# Mutating a nanobody against a DUF1905 protein

The target is a bacterial DUF1905 domain-containing protein.

Target sequence: MTSQKIKFQAKLLKNPDMDASYIEIPFDVEALFGKKRVLVDVLIDGFSYHGQLVRMKTECHILGVRREIRKSINKTYGDTVNIELKERIK

Starting nanobody, numbered sequentially along the chain: EVQLVESGGGLVQPGGSLRLSCAASGRTVNFYAYGWFRQAPGKGRELVASILVRTGAAYYPDSVEGRFTISRDNAKRMVYLQMNSLRAEDTAVYYCAAKSRSRGGYTYKYWGQGTQVTVSS

In silico complex, binder last:
Amino acid sequence: MTSQKIKFQAKLLKNPDMDASYIEIPFDVEALFGKKRVLVDVLIDGFSYHGQLVRMKTECHILGVRREIRKSINKTYGDTVNIELKERIK
Amino acid sequence: EVQLVESGGGLVQPGGSLRLSCAASGRTVNFYAYGWFRQAPGKGRELVASILVRTGAAYYPDSVEGRFTISRDNAKRMVYLQMNSLRAEDTAVYYCAAKSRSRGGYTYKYWGQGTQVTVSS
């Protein structure tokens, strides 16, 4: 378990099956957090929301970015976003 | 069969820079992530940078953030680590590593032999 804030840049990707976007996580979530699914507090380009790091039939963990969030930060698919994550303990 | 071969290590003074290279060969495995790890004498192996092949997204632990930069060239199957503002505590053997979904789940299963980096005045 880490209380440390993790920062990185990511590319906003389109989910082909839903009107939603996601980002790929560039670190080993299980190694860092000891869990396969991790609840996180997210800042995406300064916009705050609650998310979950999951591996859903994917090579790496992903973080979902709902349509309203993407629109709130005025971004489109393929754009780079600035991510800050912190594990939600409760 | 896949091989990872590191190069670019050496002796450098504090404050100096080095650029490590890692060549990946073999076509039986598609990598989705690369990492650079280091291991100092008497210590465990630690990640210093990782990068996703598809997107180029990179991660750095706090100990090297702002000083090290990972990059990749997918066409050449090369990965690089630019190390700036080197300190004595960066002295270690540096390893290139890779992940593939087709082998070993989601852990780094492919490793190079390592290249020595020594930071000493």
């Amino acid at each position: 378990m880490t209380s440390q804030k993790i920062k990185f840049q990511a590319k906003l990707l389109k989910n082909p099956d839903m009107d939603a976007s996601y980002i790929e996580i560039p670190f080993d979530v299980e190694a860092l957090f000891g869990k396969k699914r991790v609840l996180v507090d997210v800042l995406i380009d300064g916009f705050s929301y609650h998310g979950q790091l999951v591996r859903m039939k994917t090579e790496c963990h992903i973080l979902g970015v709902r349509r309203e969030i993407r629109k709130s930060i005025n971004k489109t698919y393929g754009d780079t976003v600035n991510i800050e994550l912190k594990e939600r303990i409760k | 069969e896949v091989q990872l071969v590191e190069s670019g290590g050496g002796l450098v003074q504090p404050g100096g820079s080095l650029r490590l290279s890692c060549a990946a060969s073999g076509r039986t495995v598609n990598f989705y992530a690369y990492g650079w790890f280091r291991q100092a004498p008497g210590k465990g192996r630690e990640l210093v940078a990782s990068i996703l092949v598809r997107t180029g997204a990179a991660y750095y632990p706090d100990s090297v953030e702002g000083r090290f930069t990972i990059s990749r060239d997918n066409a050449k199957r090369m990965v690089y680590l630019q190390m700036n503002s080197l300190r004595a505590e960066d002295t270690a053997v540096y390893y290139c590593a890779a992940k593939s979904r087709s082998r070993g789940g989601y852990t780094y299963k492919y490793w190079g032999q390592g290249t020595q980096v020594t930071v000493s005045s």

All structures and outcomes here are computed predictions, with no experimental check.

## CDR2, CDR3 and the target's loops

The first variant combines S50W and R101D in the starting nanobody, our initial template. S50, in CDR2, hydrogen-bonds to the backbone of target P26, while R101, in CDR3, rests against target E59. The variant is predicted to bind far more weakly, and no reliable complex emerges. Tryptophan may be too large for the serine's place, and aspartate may repel E59, but the two effects cannot be separated.

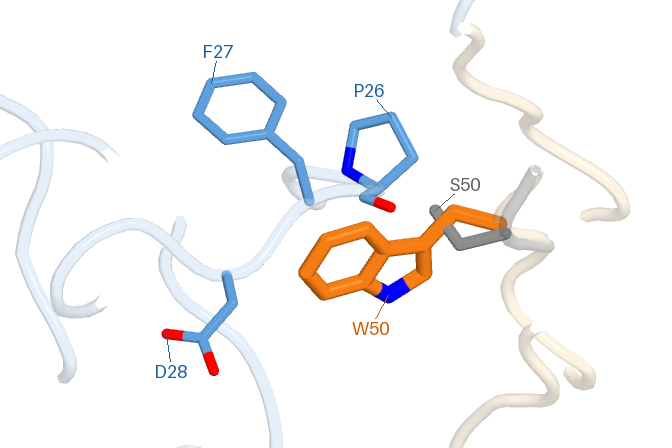
S50W laid onto the template's pose near target P26, F27 and D28, with the old side chain gray, the new one orange and target residues blue. Here and below, any dashes link polar atoms that lie close in one sampled model; the discussion ignores those that don't recur across predictions.

Next come R101P and Y106G, both in CDR3. R101 touches target E59, and Y106 lies against target R55 and E59. Predicted binding is much weaker. P101 still meets E59, but G106 only grazes it and loses R55. Removing the ring probably costs packing, and proline and glycine together may alter the loop's shape.

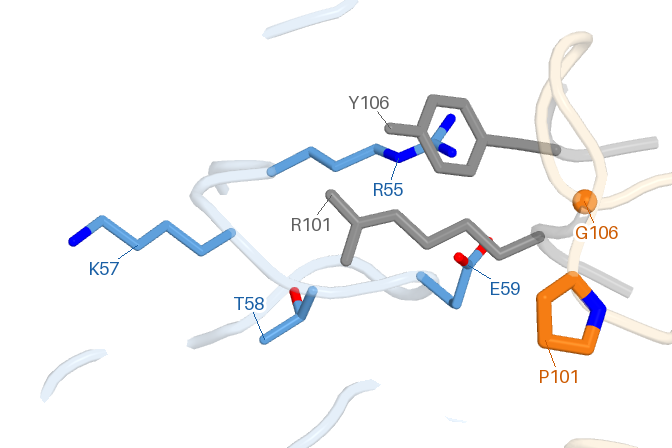
R101P and Y106G near target R55, K57, T58 and E59.

Y106G is then tested alone, removing the ring that covers target R55 and E59. This variant is predicted to bind more weakly, and the glycine merely brushes target D28. The tyrosine therefore seems useful in this template, and the milder loss suggests that proline added to the previous penalty.

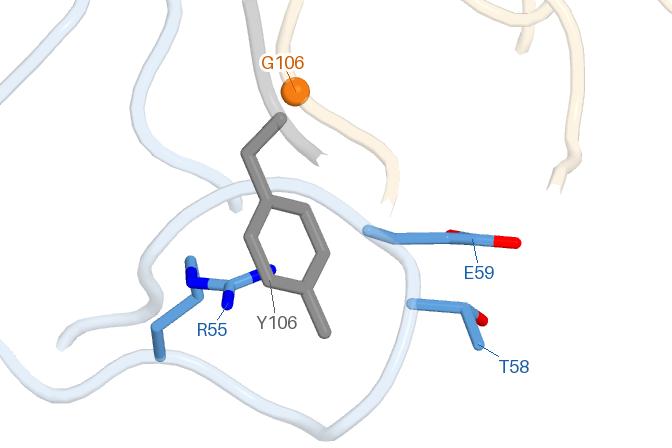
Y106G near target R55, T58 and E59.

Another variant pairs T55A with Y106K. The binder's T55, in CDR2, packs against target strand residues K11 and L13, and Y106 against target R55 and E59. The prediction is for far weaker binding, with no trustworthy placement on the target. Alanine offers less packing surface, and lysine could bring a positive charge close to target R55, so either may contribute.

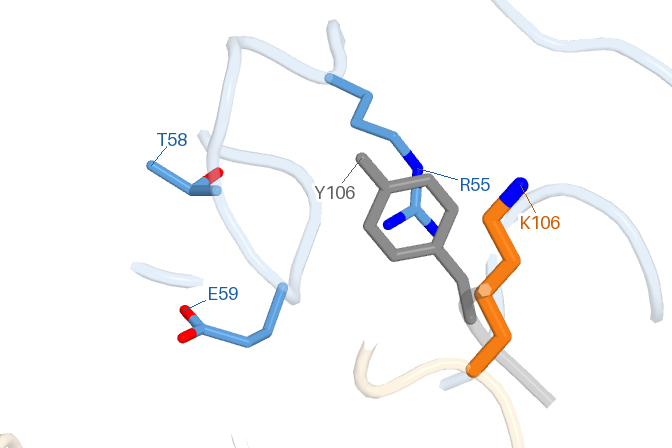
Y106K near target R55, T58 and E59.

## CDR1 and the contacts around the target's strands

Y32F removes a hydroxyl from a CDR1 ring that touches target E59, while A57S adds one to a CDR2 residue that touches target P26. Together they are predicted to bind more tightly, and this variant becomes the template. F32 keeps the E59 contact. S57 stays against P26 and gains a hydrogen bond to the backbone of target Q9. That bond is a plausible source of the gain, although neither mutation is tested alone.

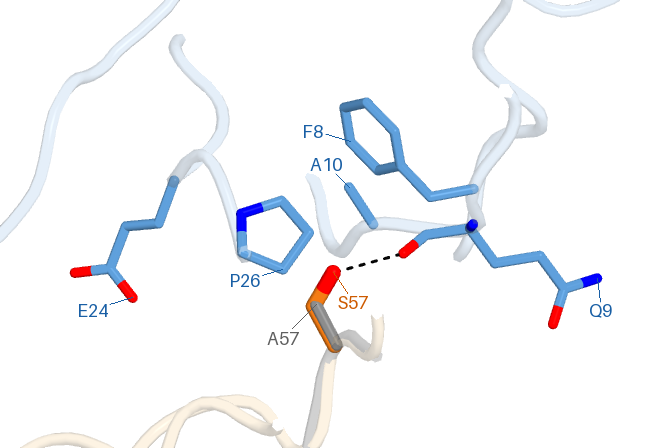
A57S near target F8, Q9, A10, E24 and P26.

F32Y restores the tyrosine beside target E59, and A58L enlarges a CDR2 residue that lightly touches target F8, Q9 and P26. Modelled binding becomes far weaker, and the nanobody has no dependable pose. Since the starting design accommodates tyrosine, crowding by leucine is the likelier cause.

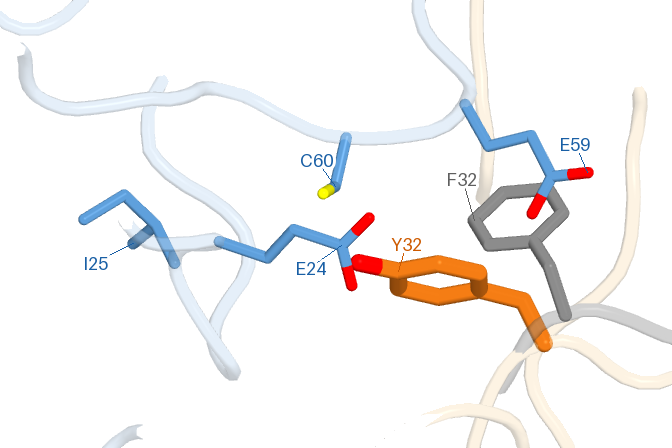
F32Y near target E24, I25, E59 and C60.

The next variant carries Y59L and R101Y. The binder's Y59 sits on a hydrophobic patch of target I6, P26, F27 and L32. In this template, R101 touches target E59 and hydrogen-bonds to the backbone of target K57. The pair is predicted to bind much more weakly and gives no convincing complex. Leucine may cover the patch less well than a flat ring, and tyrosine may not reproduce the arginine's hydrogen bond.

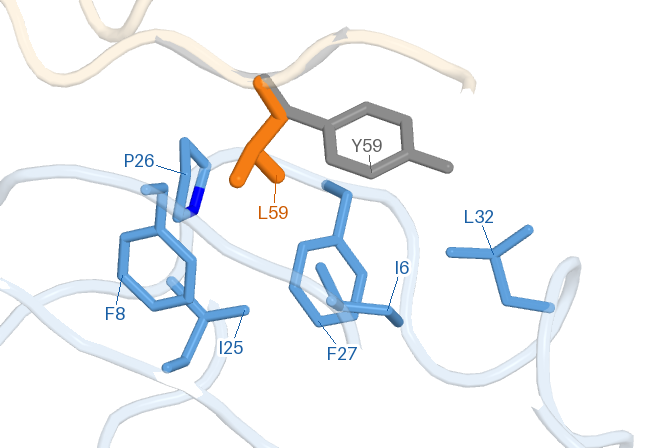
Y59L laid onto the template's pose near target I6, F8, P26, F27 and L32.

F32D, R54G, Y59A and Y106F span all three CDRs. F32 contacts target E59, R54 forms a salt bridge with target E24, Y59 covers the hydrophobic patch, and Y106 touches target R55. Predicted affinity falls sharply, with no reliable pose. The variant places an acid near an acid and removes the side chains behind the salt bridge and patch contact, so no single mutation can be blamed.

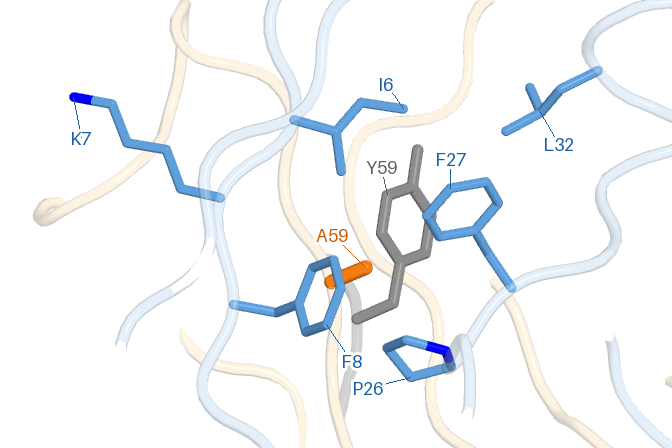
Y59A near target I6, F8, P26, F27 and L32.

A further set is F32K, R54H, S57M and K99H. F32 meets target E59, and S57 touches target P26 while bonding to the backbone of target Q9. R54 and CDR3's K99 form salt bridges with target E24 and D28, respectively. Far weaker binding is predicted, and the placement is uncertain. Histidine is shorter than either basic residue and mostly uncharged, so both bridges may suffer. Methionine also lacks the serine's hydroxyl.

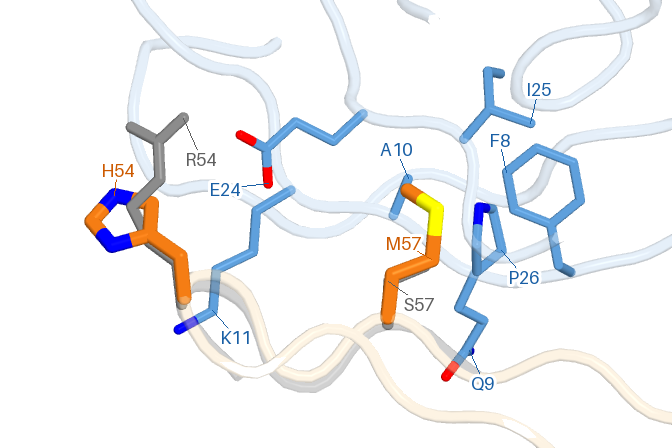
S57M and R54H laid onto the template's pose near target Q9, K11, E24 and P26.

F32W, S57V, K99R and R101G follow. The old residues supply F32's packing on target E59, S57's contacts with target Q9 and P26, K99's bridge to target D28, and R101's contacts with target K57 and E59. This variant is predicted to bind far more weakly and has no credible pose. Added bulk at binder positions 32 and 57, or a looser CDR3, could be responsible. A combined loss like this says little about each mutation.

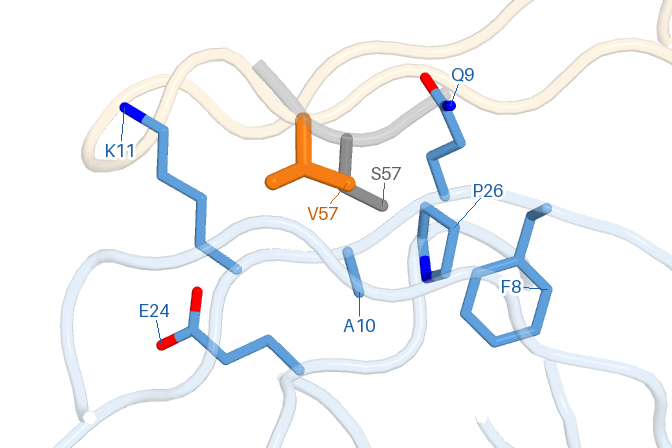
S57V near target F8, Q9, A10, E24 and P26.

R54K and S100A are conservative changes. R54 pairs with target E24, whereas S100, in CDR3, has no persistent target contact. The result is much weaker predicted binding. K54 retains the salt bridge and A100 still makes no steady contact, so the contacts do not explain the loss. Arginine's broad, flat tip or serine's influence on the loop might matter.

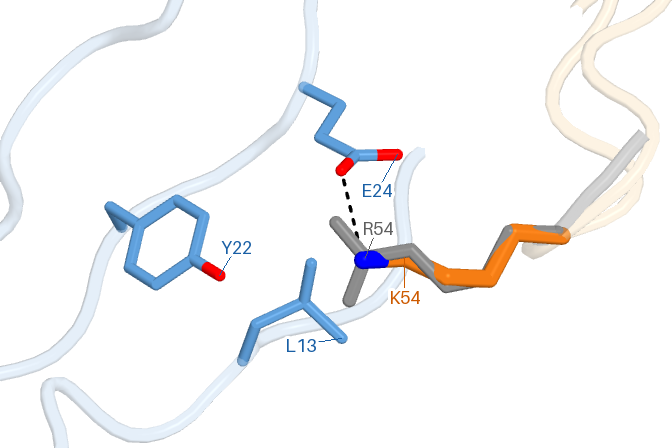
R54K near target L13, Y22 and E24.

## The surface around target P26 and E59

A33M lengthens a CDR1 residue that has no steady contact with the target. The variant is predicted to bind more tightly and takes over as the template. M33 reaches target P26 and F27, and the binder's L52 gains a contact with target C60. The flexible, nonpolar methionine probably fills space that alanine left empty. With no accompanying mutation, the gain can be assigned to this position.

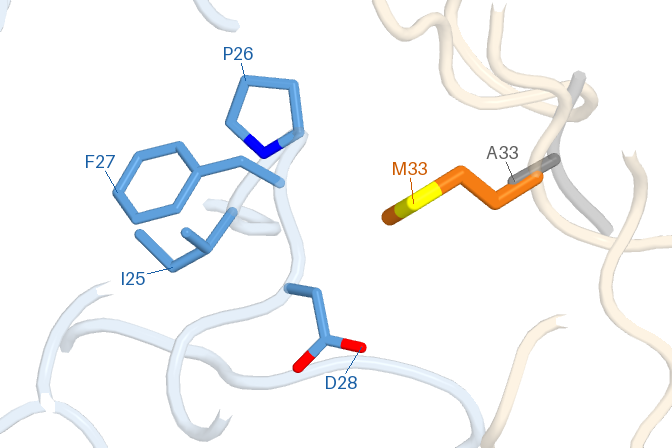
A33M near target I25, P26, F27 and D28.

R101P now comes alone, replacing the arginine that rests on target E59. Predicted binding is about the same, and the template keeps R101. Proline also packs against E59, suggesting that a positive charge is dispensable here in this background.

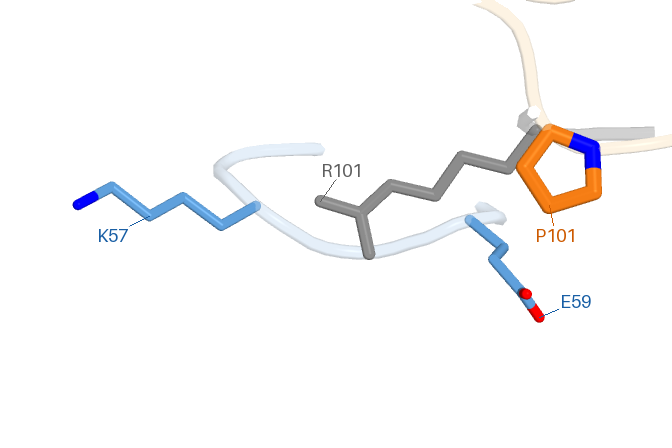
R101P near target K57 and E59.

S50L and R101S replace the serine bonded to the backbone of target P26 and the arginine beside target E59. The model predicts far weaker binding and finds no reliable arrangement. Leucine cannot make the serine's hydrogen bond and needs more room. As with S50W, position 50 is a reasonable suspect, but both variants also change position 101.

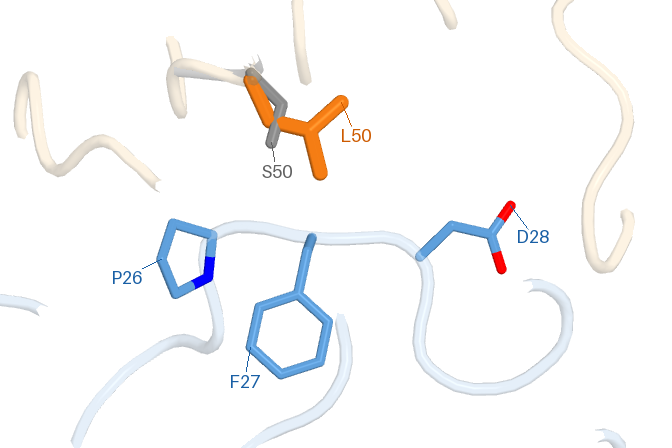
S50L laid onto the template's pose near target P26, F27 and D28.

R54N, T55S, A58G and R101S all shorten side chains. R54 bridges to target E24, and R101 touches target E59. T55 now only skims target K11 and E24, as A58 does target F8, Q9 and P26. The variant is predicted to bind more weakly. N54 has no steady contact, S55 and G58 remain marginal, and S101 packs against E59 and hydrogen-bonds to it. That new bond may be too little to offset the lost salt bridge. Because this complex holds together with S101, suspicion in the previous variant falls further on S50L.

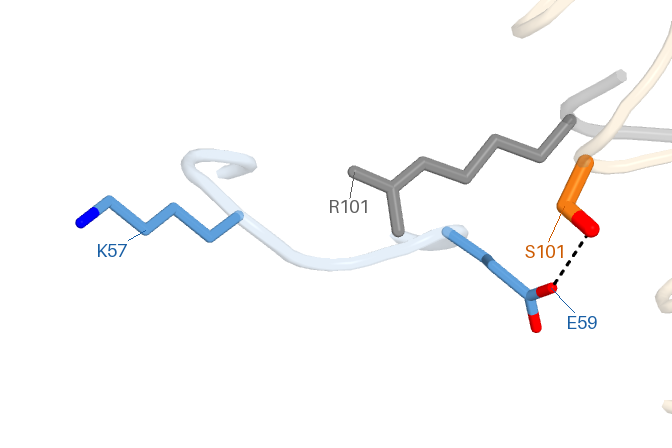
R101S near target K57 and E59.

S57I replaces the serine that touches target P26 and bonds to the backbone of target Q9. Its predicted binding is far weaker. Isoleucine keeps the P26 contact but loses the hydrogen bond. Alanine lacked that bond too and was tolerated, so bulk probably adds to the cost. This reading also fits the variants containing S57M and S57V.

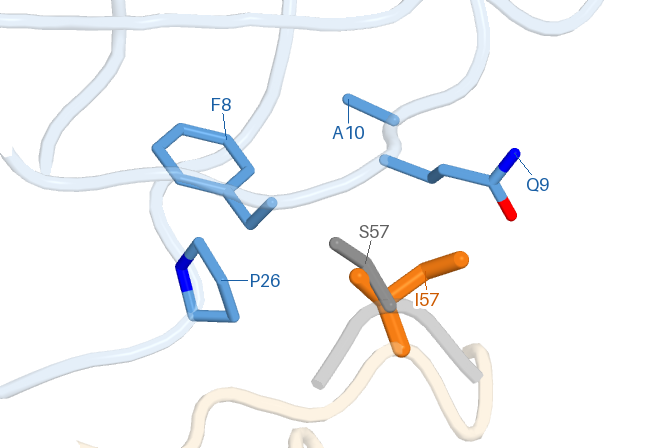
S57I near target F8, Q9, A10 and P26.

## CDR3 and CDR1 along target D28 and E59

K99R, R101P, S102E and Y106G all fall in CDR3. K99 forms a salt bridge with target D28, R101 touches target E59, S102 has no steady contact, and Y106 lies on target R55 and E59. This combination is predicted to bind more tightly and becomes the template.

R99 now packs against D28 in place of the salt bridge, and the binder's T107 gains a hydrogen bond to D28. P101 only grazes E59, G106 only grazes R55, and E102 makes no steady contact. S57 loses its packing on target P26. The loop may have settled into a shape that favors D28, though no one mutation can take the credit. R101P with Y106G was predicted to weaken the starting design greatly, so their effect appears to depend on the surrounding sequence.

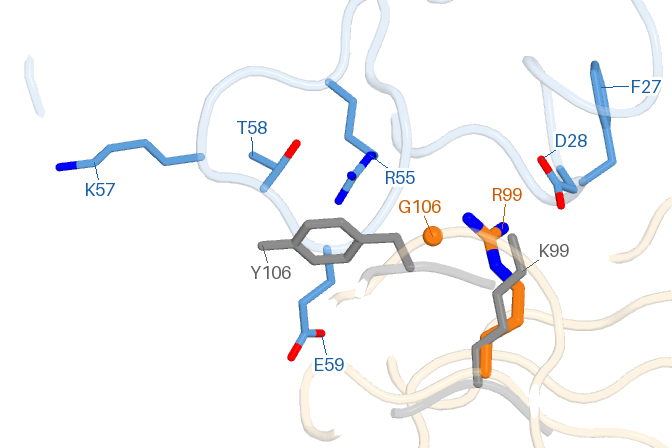
Y106G and K99R near target F27, D28, R55 and E59.

F32L replaces the CDR1 ring, which now contacts target E59 and C60. Weaker binding is predicted, so F32 stays. Leucine keeps both contacts, but the binder's R99 no longer packs against target D28. The ring may help support the neighboring CDR3 as well as touch the target.

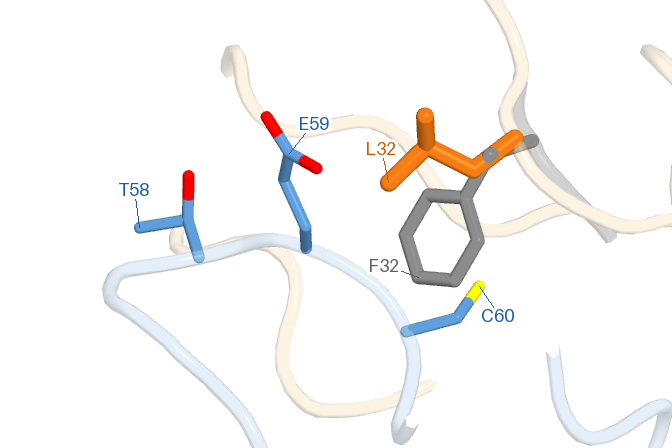
F32L near target T58, E59 and C60.

## What the target wants

The best design carries Y32F, A33M, A57S, K99R, R101P, S102E and Y106G. It is predicted to bind far more tightly than the starting nanobody, with a confidently modelled interface.

Its sequence is: EVQLVESGGGLVQPGGSLRLSCAASGRTVNFFMYGWFRQAPGKGRELVASILVRTGSAYYPDSVEGRFTISRDNAKRMVYLQMNSLRAEDTAVYYCAARSPERGGGTYKYWGQGTQVTVSS

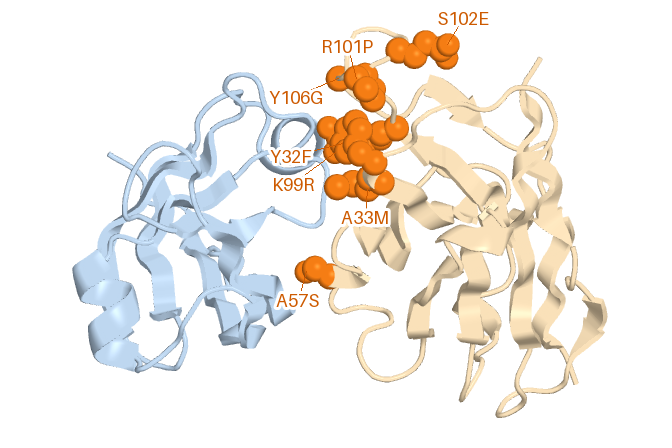
The whole final complex, with the target pale blue, the binder pale orange and side chains that differ from the start shown as orange spheres.

The predictions favor nonpolar packing around target P26 and F27. The binder's M33 reaches both, Y59 extends the cover to target I6, and L52 lies against target E24, P26 and C60. At binder position 32, beside target E59 and C60, phenylalanine is preferred to leucine.

They also favor small hydroxyl side chains facing the target's backbone, with S50 bonding to target P26 and S57 to target Q9. R54 supplies a salt bridge to target E24 and packs against target L13, while T55 touches target K11. In CDR3, R99 and T107 engage target D28, and the mutations that produce this arrangement are best kept together.

The clearest thing to avoid is a bulky hydrophobic residue at binder position 57. Enlarging positions 50 or 58, or replacing R54 or Y59, also looks unfavorable, although that evidence comes from combined mutations. Removing Y106 on its own is predicted to weaken binding in the starting design, and glycine there is favored only as part of the altered CDR3.